Target, a TPR domain-containing protein from Trichomonas vaginalis: MLLSDNIELCEKAIQIGFSSSFTSLSSSLQYVLIRLLCKANRLIDALQCIKMLLHKRPQYAEVWFTLGLIYTFGAQYDEALHAFQKSILFKPNLIEAWANIGTIFELKPEKGDAMQLYKKAMDVTKAQVYFRQKLELLESSIESKPVFVELNDTDYFITPGKEQEIEYLKKVPVIPQNLLTLI

Starting antibody Fv: VH: QVQLPESGPRLVKPSETLSLTCSVSGESISSSKFSWTWIRQHPGKGLEWIGNIHYSGSTNYSPSLKTRLTISIDTSKNQFYLRLNSATAADTAVYYCARLPSEEGRDYIIGYERVVWGQGTTVTVSS VL: DIVMTQSPLSLPVTPGEPASISCRSSQSLLYDDGHSALDWYLQKPGQSPQLLIYLVSVRASGVPDRFSGSGSGTYFTLKISRVEAEDVGVYYCMQSVQYPRTFGQGTKVEIK

Backbone model:
Amino acid sequence: MLLSDNIELCEKAIQIGFSSSFTSLSSSLQYVLIRLLCKANRLIDALQCIKMLLHKRPQYAEVWFTLGLIYTFGAQYDEALHAFQKSILFKPNLIEAWANIGTIFELKPEKGDAMQLYKKAMDVTKAQVYFRQKLELLESSIESKPVFVELNDTDYFITPGKEQEIEYLKKVPVIPQNLLTLI
Amino acid sequence: QVQLPESGPRLVKPSETLSLTCSVSGESISSSKFSWTWIRQHPGKGLEWIGNIHYSGSTNYSPSLKTRLTISIDTSKNQFYLRLNSATAADTAVYYCARLPSEEGRDYIIGYERVVWGQGTTVTVSS
Amino acid sequence: DIVMTQSPLSLPVTPGEPASISCRSSQSLLYDDGHSALDWYLQKPGQSPQLLIYLVSVRASGVPDRFSGSGSGTYFTLKISRVEAEDVGVYYCMQSVQYPRTFGQGTKVEIK
């Protein structure tokens, strides 16, 4: 997928995000639109679309995860923590969500919450190597830079069903320029 | 290791005040992550939630006990308290204190993983 | 107040067999954000209650895999896939959606 194709899809996704027809889209297409808005750095529009989708589908783990990421961009870590925890309640094996919760706890001076969280993550996800390495770094007092991880976009954009949704996005009207300045 | 021993008189006369102390050891009571809770269990019966207090002093009380009930906190002593005025025989129970998750805590997975109950203390209200 | 109704109230079991306990609430426990604040406790004879499962389905650390929780809205289930002698005691569900917090009546599990 070329970068220029992603930019065009992001512009069309922004148009859909302000359309009353957004709520009539399938939940998977709504999620694709939200991810495209995030890639376009249209975070306010993405939040509006997330609110509408979670009202319809409140147990949509990947949407909660995306909301958590948006909150981390604004350094709203309490809100991010809430969203990532919702994500693992609805999809317990979502390793990236556990990792991001741990990263939030690592921002605190006391590392006990992060260590306990990583131990719980190992138990639930069975991702022993990743979380054991995080625990070892914390116990060694070696400085680590906290890094938030994203979901793998390939599974959500390139799957056969999602190609048809992307083609739909190419046909929607361009969002008026005055709405683009709301971000 | 966090422990929540309950203490206070084991025998209370009718019409007197039932007073209990929960001493929090191993960790500070001053945390937005938790609610500090009283629960009781009548002889041979199930669990009954009495009320809670947040370290800020905010309280919630069971409506059936609210008119007689005061829950308070002393962060300098790392303790919280139960006072139940005008005791009757119906107040005879085992009383537990507990550290439960707070609605204000945004890290509720950790909050649930740190739930702690005291061992319980039996209070008898009798002439 | 939200009334929590457990069934059965008494559950004699044979070790090695499965067991199931239900909990029904008088109002939905479902928040707008999709989670339900329904927890399960076990009170073993002579002990304080211990948290088994929180938020419907999350096992507390140290709780064996044979315990599982499920449900939504107004109906919730605790399952024990293979009961062991150490599982005897009284099981309680509790809601934390509104004040006052309320428990079910308890389900006494004992060996036949």
């Amino acid at each position: 997928m070329l970068l220029s194709d992603n930019i065009e899809l992001c512009e069309k996704a922004i148009q859909i995000g302000f359309s009353s027809s957004f709520t009539s889209l399938s939940s998977s297409l709504q999620y694709v639109l939200i991810r495209l808005l995030c890639k376009a750095n249209r975070l306010i529009d993405a939040l509006q679309c997330i609110k509408m989708l979670l009202h319809k589908r409140p147990q949509y783990a990947e949407v909660w995860f995306t909301l958590g990421l948006i909150y981390t961009f604004g350094a709203q870590y309490d809100e991010a923590l809430h969203a990532f925890q919702k994500s693992i309640l609805f999809k317990p094996n979502l390793i990236e969500a556990w990792a991001n919760i741990g990263t939030i706890f690592e921002l605190k001076p006391e590392k006990g919450d992060a260590m306990q969280l990583y131990k719980k993550a190992m138990d639930v996800t069975k991702a022993q190597v990743y979380f054991r390495q995080k625990l070892e770094l914390l116990e060694s007092s070696i400085e680590s830079k906290p890094v938030f991880v994203e979901l793998n976009d390939t599974d959500y954009f390139i799957t056969p069903g999602k190609e048809q949704e992307i083609e739909y996005l190419k046909k929607v009207p361009v969002i008026p320029q005055n709405l683009l300045t709301l971000i | 290791q966090v422990q929540l021993p309950e203490s206070g008189p084991r025998l209370v006369k009718p019409s007197e005040t039932l007073s209990l102390t929960c001493s929090v050891s191993g960790e500070s009571i001053s945390s937005s992550k938790f609610s500090w809770t009283w629960i009781r269990q009548h002889p041979g019966k199930g669990l009954e939630w009495i009320g809670n207090i947040h370290y800020s002093g905010s309280t919630n009380y069971s409506p059936s006990l609210k008119t007689r009930l005061t829950i308070s906190i002393d962060t300098s002593k790392n303790q919280f308290y139960l006072r139940l005025n005008s005791a009757t025989a119906a107040d005879t129970a085992v009383y537990y204190c507990a550290r439960l998750p707070s609605e204000e805590g945004r890290d509720y997975i950790i909050g649930y993983e740190r739930v702690v109950w005291g061992q319980g203390t039996t209070v008898t209200v009798s002439s | 107040d939200i009334v929590m109704t457990q069934s059965p109230l008494s559950l004699p079991v044979t070790p090695g067999e499965p067991a199931s306990i239900s909990c029904r609430s008088s109002q939905s426990l479902l928040y707008d954000d999709g989670h339900s604040a329904l927890d399960w406790y076990l009170q073993k004879p002579g002990q304080s209650p211990q948290l088994l499962i929180y938020l419907v389905s999350v096992r507390a650390s140290g709780v064996p895999d044979r315990f599982s929780g499920s449900g939504s809205g107004t109906y919730f289930t605790l399952k024990i896939s293979r009961v062991e002698a150490e599982d005897v005691g009284v099981y309680y569900c509790m809601q934390s959606v509104q004040y006052p917090r309320t428990f079910g009546q308890g389900t006494k599990v004992e060996i036949k």

The site is mostly helical. The binder's CDR-H3 lies along target His82, Gln85 and Ile88 and reaches Phe105, Asp113, Gln116 and Lys120. CDR-L1 meets target Lys86 and Gln59, while CDR-L2 touches Leu89 and Lys120. Binder residues are marked VH or VL and numbered sequentially along each chain.

All structures, and all verdicts on whether a swap helps or harms binding, come from computation rather than measurement. Each variant is compared with the baseline, the best design so far.

## Variant 1

VH Asp107Pro + Ile110Pro is predicted to be strongly deleterious. In the baseline, VH Asp107 forms a salt bridge with target Lys108 and rests on Phe105, while VH Ile110 packs against target Phe105, Gln116 and Leu117. The variant has no reliable pose. Proline restricts the backbone and lacks an amide hydrogen, so these swaps may distort CDR-H3.

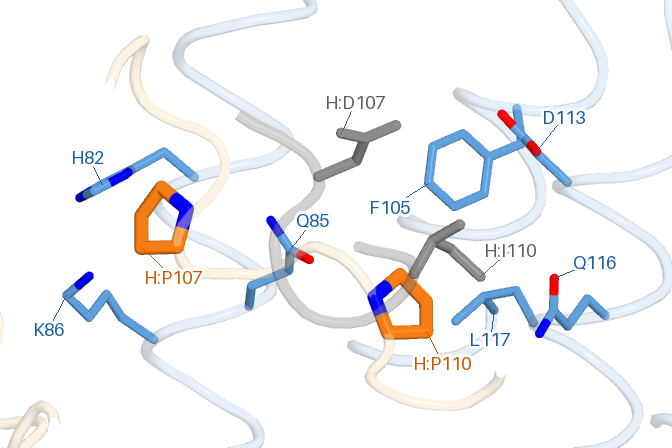
VH Asp107Pro + Ile110Pro overlaid on the baseline pose, with old side chains gray, new ones orange, and target residues, including Phe105, Gln116 and Leu117, blue. These views use one predicted model apiece and draw its polar contacts as dashes; the text counts only contacts that most of the models share.

## Variant 2

With VH Asp107Thr + Tyr108Ile + Glu113Asp, computed binding drops sharply. VH Tyr108 ordinarily hydrogen-bonds to target Lys86 and packs on Gln85 and Leu89, and VH Glu113 pairs with target Lys120. Isoleucine lacks the hydroxyl, threonine drops the charge at VH 107, and aspartate shortens the reach toward Lys120. Any of these could matter, and the variant cannot be placed with confidence.

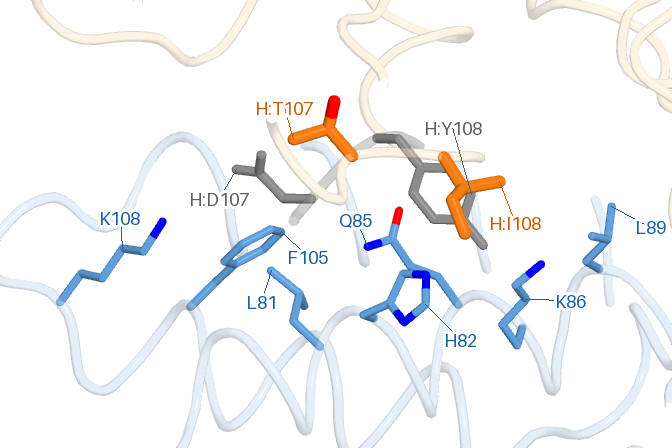
VH Tyr108Ile + Asp107Thr beside target Gln85, Lys86, Phe105 and Lys108.

## Variant 3

VH Lys33Ala + Ile109Gln with VL Asp33Ile is a far poorer predicted binder. The swaps remove the charges that pair VH Lys33 with target Asp113 and VL Asp33 with target Lys86. They also put a polar amide where VH Ile109 packs on target Ile88. No dependable pose emerges, and the three effects cannot be separated.

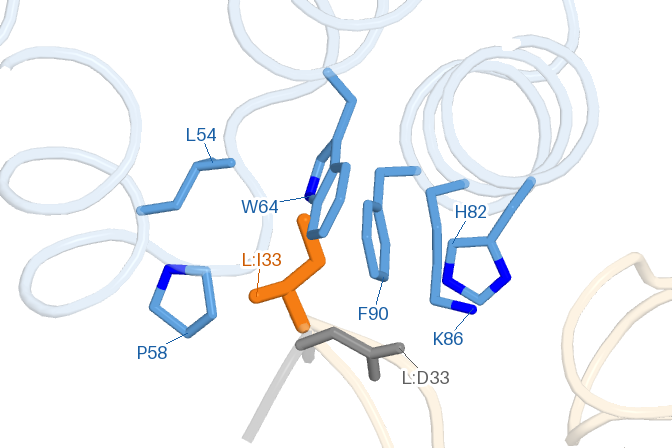
VL Asp33Ile overlaid on the baseline pose, near target Trp64, His82 and Lys86.

## Variant 4

The calculation strongly disfavors VH Tyr108Ser + Ile109Tyr with VL Gly34Asn. Both VH residues hydrogen-bond to target Gln85 through their backbones, as VL Gly34 does to target Gln59. Side-chain swaps can spare such bonds in principle, but here the binding mode becomes uncertain. Lost packing at VH 108 or crowding at the other two positions may be responsible.

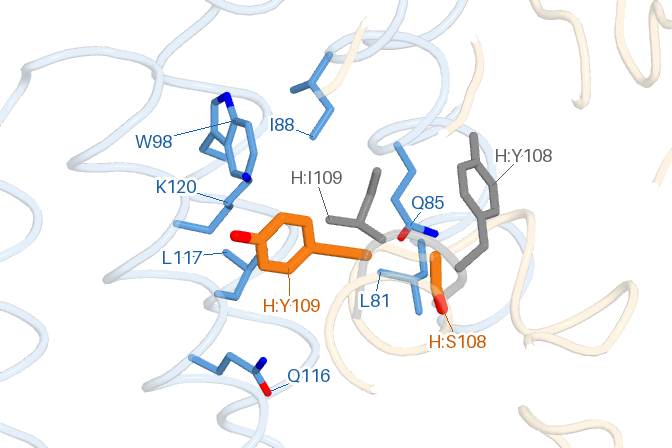
VH Ile109Tyr + Tyr108Ser overlaid on the baseline pose, near target Gln85 and Ile88.

## Variant 5

VH Arg106Lys + Glu113Ile with VL Asp33Tyr gives a large predicted loss. The first swap is conservative, at a residue that binds target Gln85 through its backbone. The others remove the acidic partners of target Lys120 and Lys86, which seems the likelier cause, though there is no trustworthy pose to check.

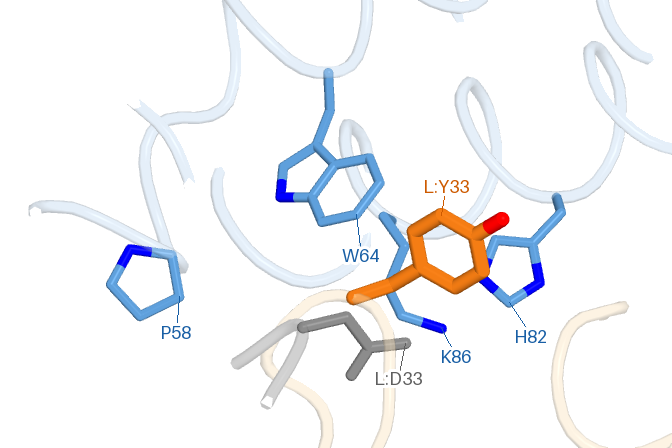
VL Asp33Tyr overlaid on the baseline pose, near target Trp64, His82 and Lys86.

## Variant 6

VH Lys33Arg is predicted to be beneficial and becomes the baseline. Like the lysine, the arginine forms a salt bridge with target Asp113 while sitting near the like-charged Lys108. Elsewhere, VH Tyr108 stops packing on target Leu89. The contacts do not explain the gain, though arginine's broad guanidinium group may engage the carboxylate better.

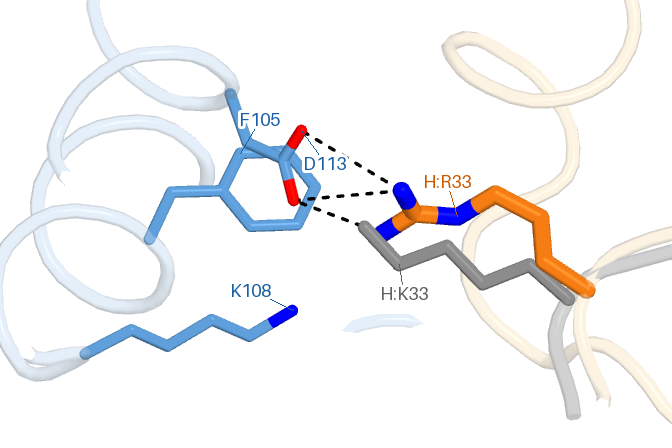
VH Lys33Arg with target Phe105, Lys108 and Asp113.

## Variant 7

Computed binding falls steeply with VH Asp107Glu + Ile110Thr and VL Leu55Val. Glutamate extends a negative charge that already lies near target Asp113. Threonine offers less nonpolar surface to target Phe105 and Leu117, and valine is shorter than the leucine resting on target Leu89. Repulsion and thinner packing are both plausible, but the pose is unresolved.

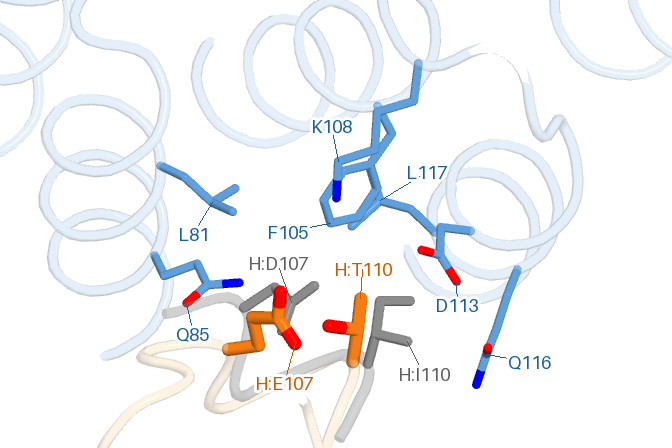
VH Ile110Thr + Asp107Glu near target Phe105, Asp113 and Leu117.

## Variant 8

VH Tyr108Asn + Arg114Glu is heavily disfavored by the calculation. VH Arg114 normally forms a salt bridge with target Asp113 and a hydrogen bond with Gln116, so glutamate would set acid against acid. Asparagine also gives up the ring that packs on target Gln85. The model finds no convincing arrangement for the complex.

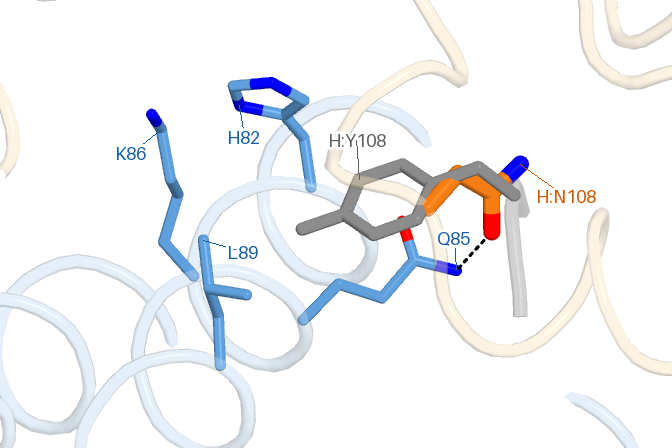
VH Tyr108Asn near target His82, Gln85 and Lys86.

## Variant 9

VL Gly34His + Val58Leu + Ala60Gly is a much poorer predicted binder, with no well-defined pose. VL Val58 and Ala60 only graze the target, around Lys120, whereas VL Gly34 makes the backbone bond to target Gln59. That makes the bulky histidine a suspect, although this variant does not isolate it.

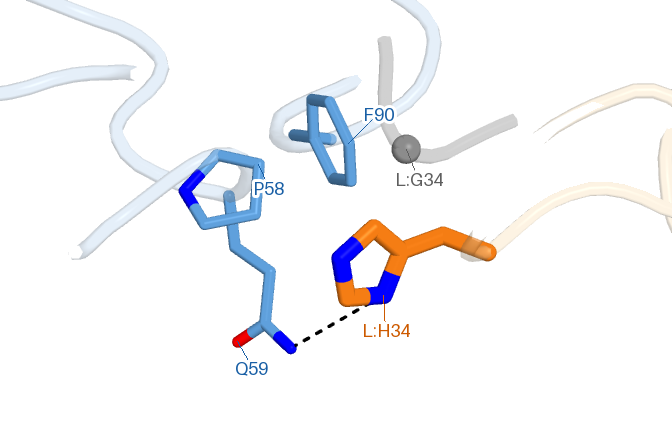
VL Gly34His near target Pro58, Gln59 and Phe90.

## Variant 10

A large predicted loss follows VH Tyr108Arg with VL Asp33Thr. Both original residues engage target Lys86, the tyrosine by a hydrogen bond and the aspartate by a salt bridge. Removing the acid while adding a positive charge probably makes this region unwelcoming to the lysine, although the variant's placement is uncertain.

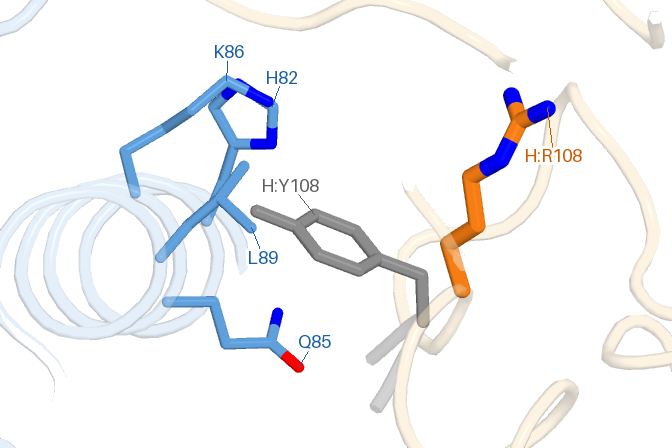
VH Tyr108Arg overlaid on the baseline pose, near target His82, Gln85 and Lys86.

## Variant 11

VL Gly34Leu alone is predicted to be severely deleterious. The glycine's backbone bond to target Gln59 gives way to a complex that cannot be modelled confidently. The loop may have little room for a side chain here, or may need a backbone shape that only glycine adopts easily.

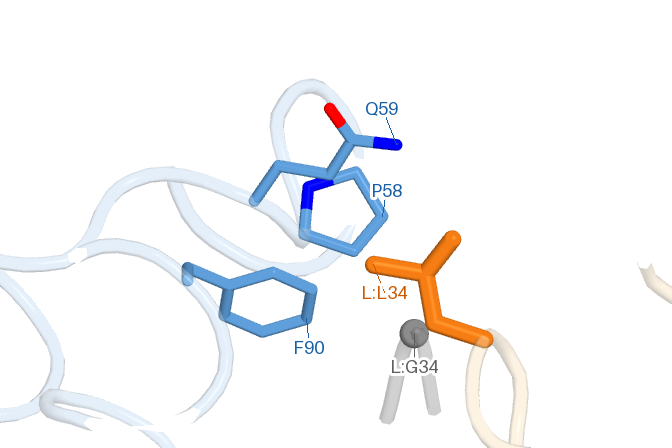
VL Gly34Leu near target Pro58, Gln59 and Phe90.

## Variant 12

VH Arg114Asn with VL Gly34Ser sends computed binding far down. Asparagine is short and neutral, so it cannot reproduce the salt bridge to target Asp113. Serine is small but still lacks glycine's backbone freedom beside target Gln59. Either could account for the absence of a credible pose.

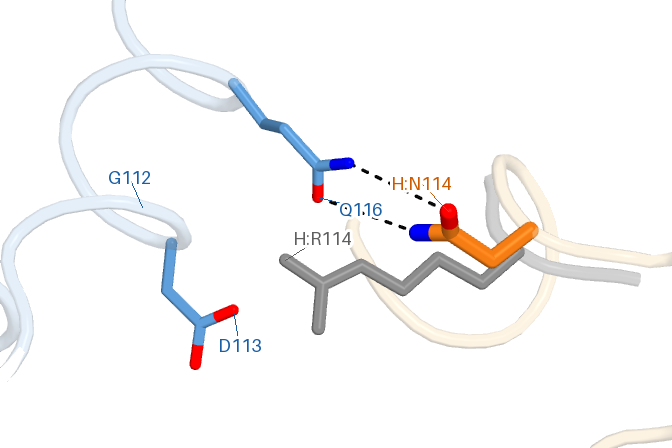
VH Arg114Asn near target Gly112, Asp113 and Gln116.

## Variant 13

VH Ile110Leu with VL His35Ile + Ala60Val gives a predicted gain, and all three swaps are carried forward. VH Leu110 still packs on target Phe105 and Gln116, trading Leu117 for Asp113. VL Ile35 loses the histidine's hydrogen bond to target Lys86 but packs on Lys86 and Leu89. VL Val60, like the alanine, merely brushes target Lys120.

VH Tyr108 also loses its hydrogen bond to target Lys86. Nonpolar fit may therefore matter more than these bonds, but no single swap can be credited.

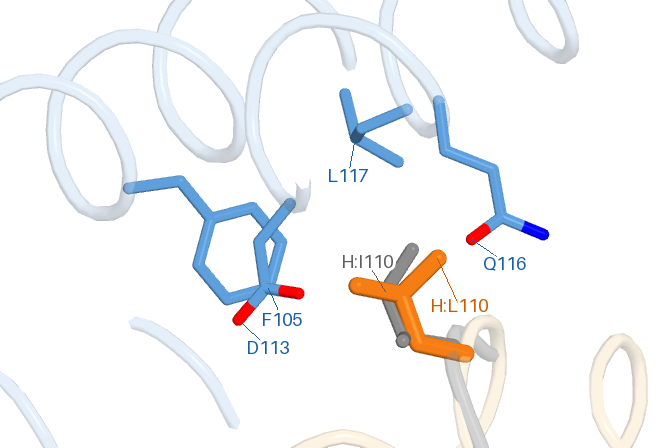
VH Ile110Leu with target Phe105, Asp113, Gln116 and Leu117.

## Variant 14

VH Arg114Tyr is a poorer predicted binder. Tyrosine still packs on target Gln116 but loses the hydrogen bond to it, and the salt bridge with target Asp113 becomes a hydrogen bond. Elsewhere, VH Asp107 leaves target Leu81 and Phe105, while VH Ile109 and VL Ile35 gain packing on target Leu89 and Phe90, respectively. A neutral donor appears to be an incomplete substitute for the charge.

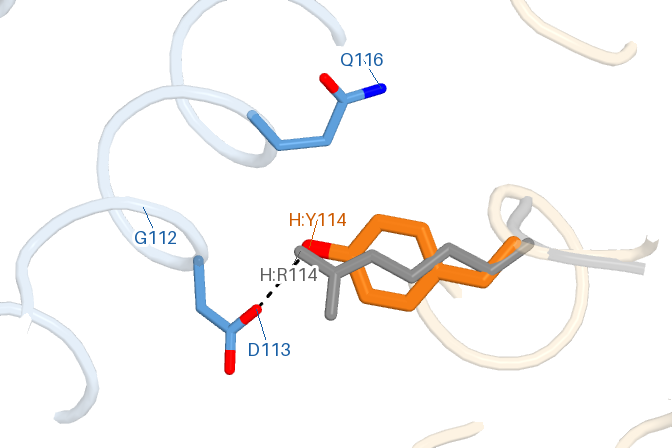
VH Arg114Tyr with target Gly112, Asp113 and Gln116.

## Variant 15

The calculation favors VH Tyr108Leu with VL Tyr31Lys, and this pair enters the baseline. VH Leu108 keeps the backbone bond to target Gln85 and the packing on His82, while losing the hydrogen bond to His82 and the packing on Gln85. Neither residue at VL 31 touches the target steadily. The contacts leave the gain unexplained, but show that VH 108 can do without an aromatic ring in this setting.

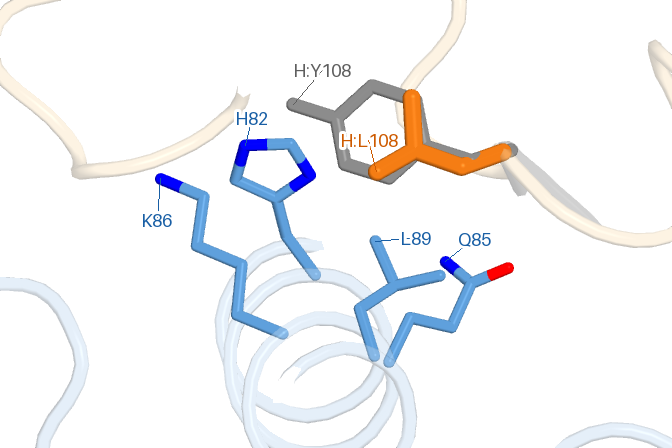
VH Tyr108Leu with target His82, Gln85, Lys86 and Leu89.

## Variant 16

VH Arg106Tyr + Leu108Lys with VL Asp33Lys produces a large predicted loss. VH Tyr106 adds packing on target Asp78, but VH Lys108 no longer packs on target His82, and both keep their backbone bonds to Gln85. VL Lys33 rests on target Trp64, forfeiting the salt bridge to Lys86. VL Asp32 gains a backbone hydrogen bond to target Lys86, which apparently cannot offset the lost charge pair and packing.

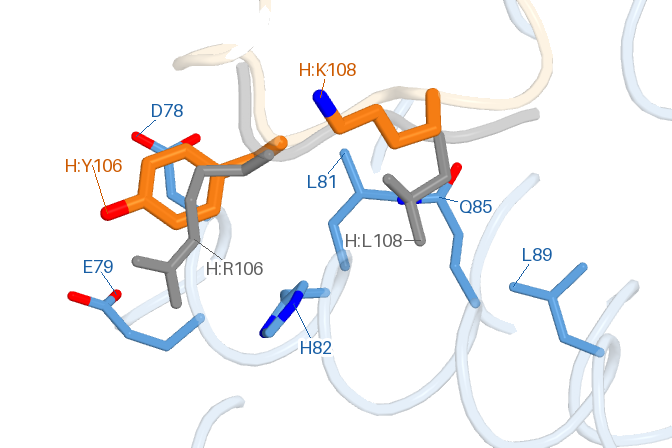
VH Arg106Tyr + Leu108Lys with target Asp78, His82 and Gln85.

## What the target wants

The best design is variant 15, which carries VH Lys33Arg + Tyr108Leu + Ile110Leu and VL Tyr31Lys + His35Ile + Ala60Val. It is a far better predicted binder than the start, with a confidently modelled interface.

Its sequence: VH: QVQLPESGPRLVKPSETLSLTCSVSGESISSSRFSWTWIRQHPGKGLEWIGNIHYSGSTNYSPSLKTRLTISIDTSKNQFYLRLNSATAADTAVYYCARLPSEEGRDLILGYERVVWGQGTTVTVSS VL: DIVMTQSPLSLPVTPGEPASISCRSSQSLLKDDGISALDWYLQKPGQSPQLLIYLVSVRVSGVPDRFSGSGSGTYFTLKISRVEAEDVGVYYCMQSVQYPRTFGQGTKVEIK

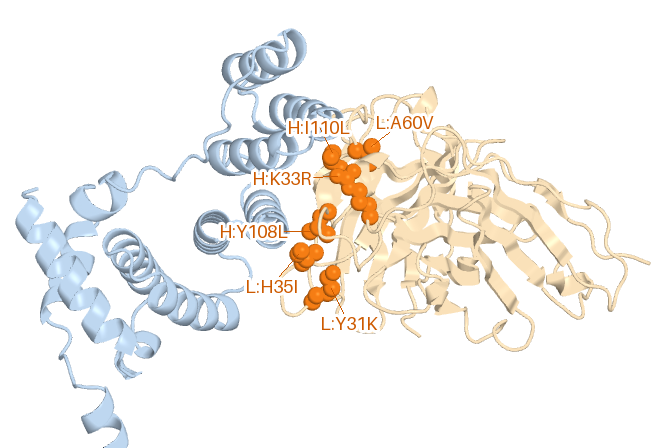
The final complex, with the target pale blue, the binder pale orange and side chains that differ from the start as orange spheres.

The predictions favor complementary charges. Arginines at VH 33 and 114 serve target Asp113, each supported by a single-swap comparison. VL Asp33 and VH Glu113 pair with target Lys86 and Lys120. Every variant replacing either acid fares badly, though always with other swaps present.

The favored design packs with aliphatic side chains: VH Leu108 on target His82, VH Ile109 on Ile88, VH Leu110 on Phe105, and VL Ile35 and Leu55 around Leu89. Backbone hydrogen bonds tie VH 106, 108 and 109 to target Gln85, VL Gly34 to Gln59, and VL Arg59 to Lys120.

The calculations argue against replacing VL Gly34 or removing the charge at VH 114. More tentatively, since the evidence comes from combined swaps, they disfavor prolines at VH 107 and 110, polar side chains at VH 109 and 110, and positive charges at VH 108 or VL 33, near target Lys86.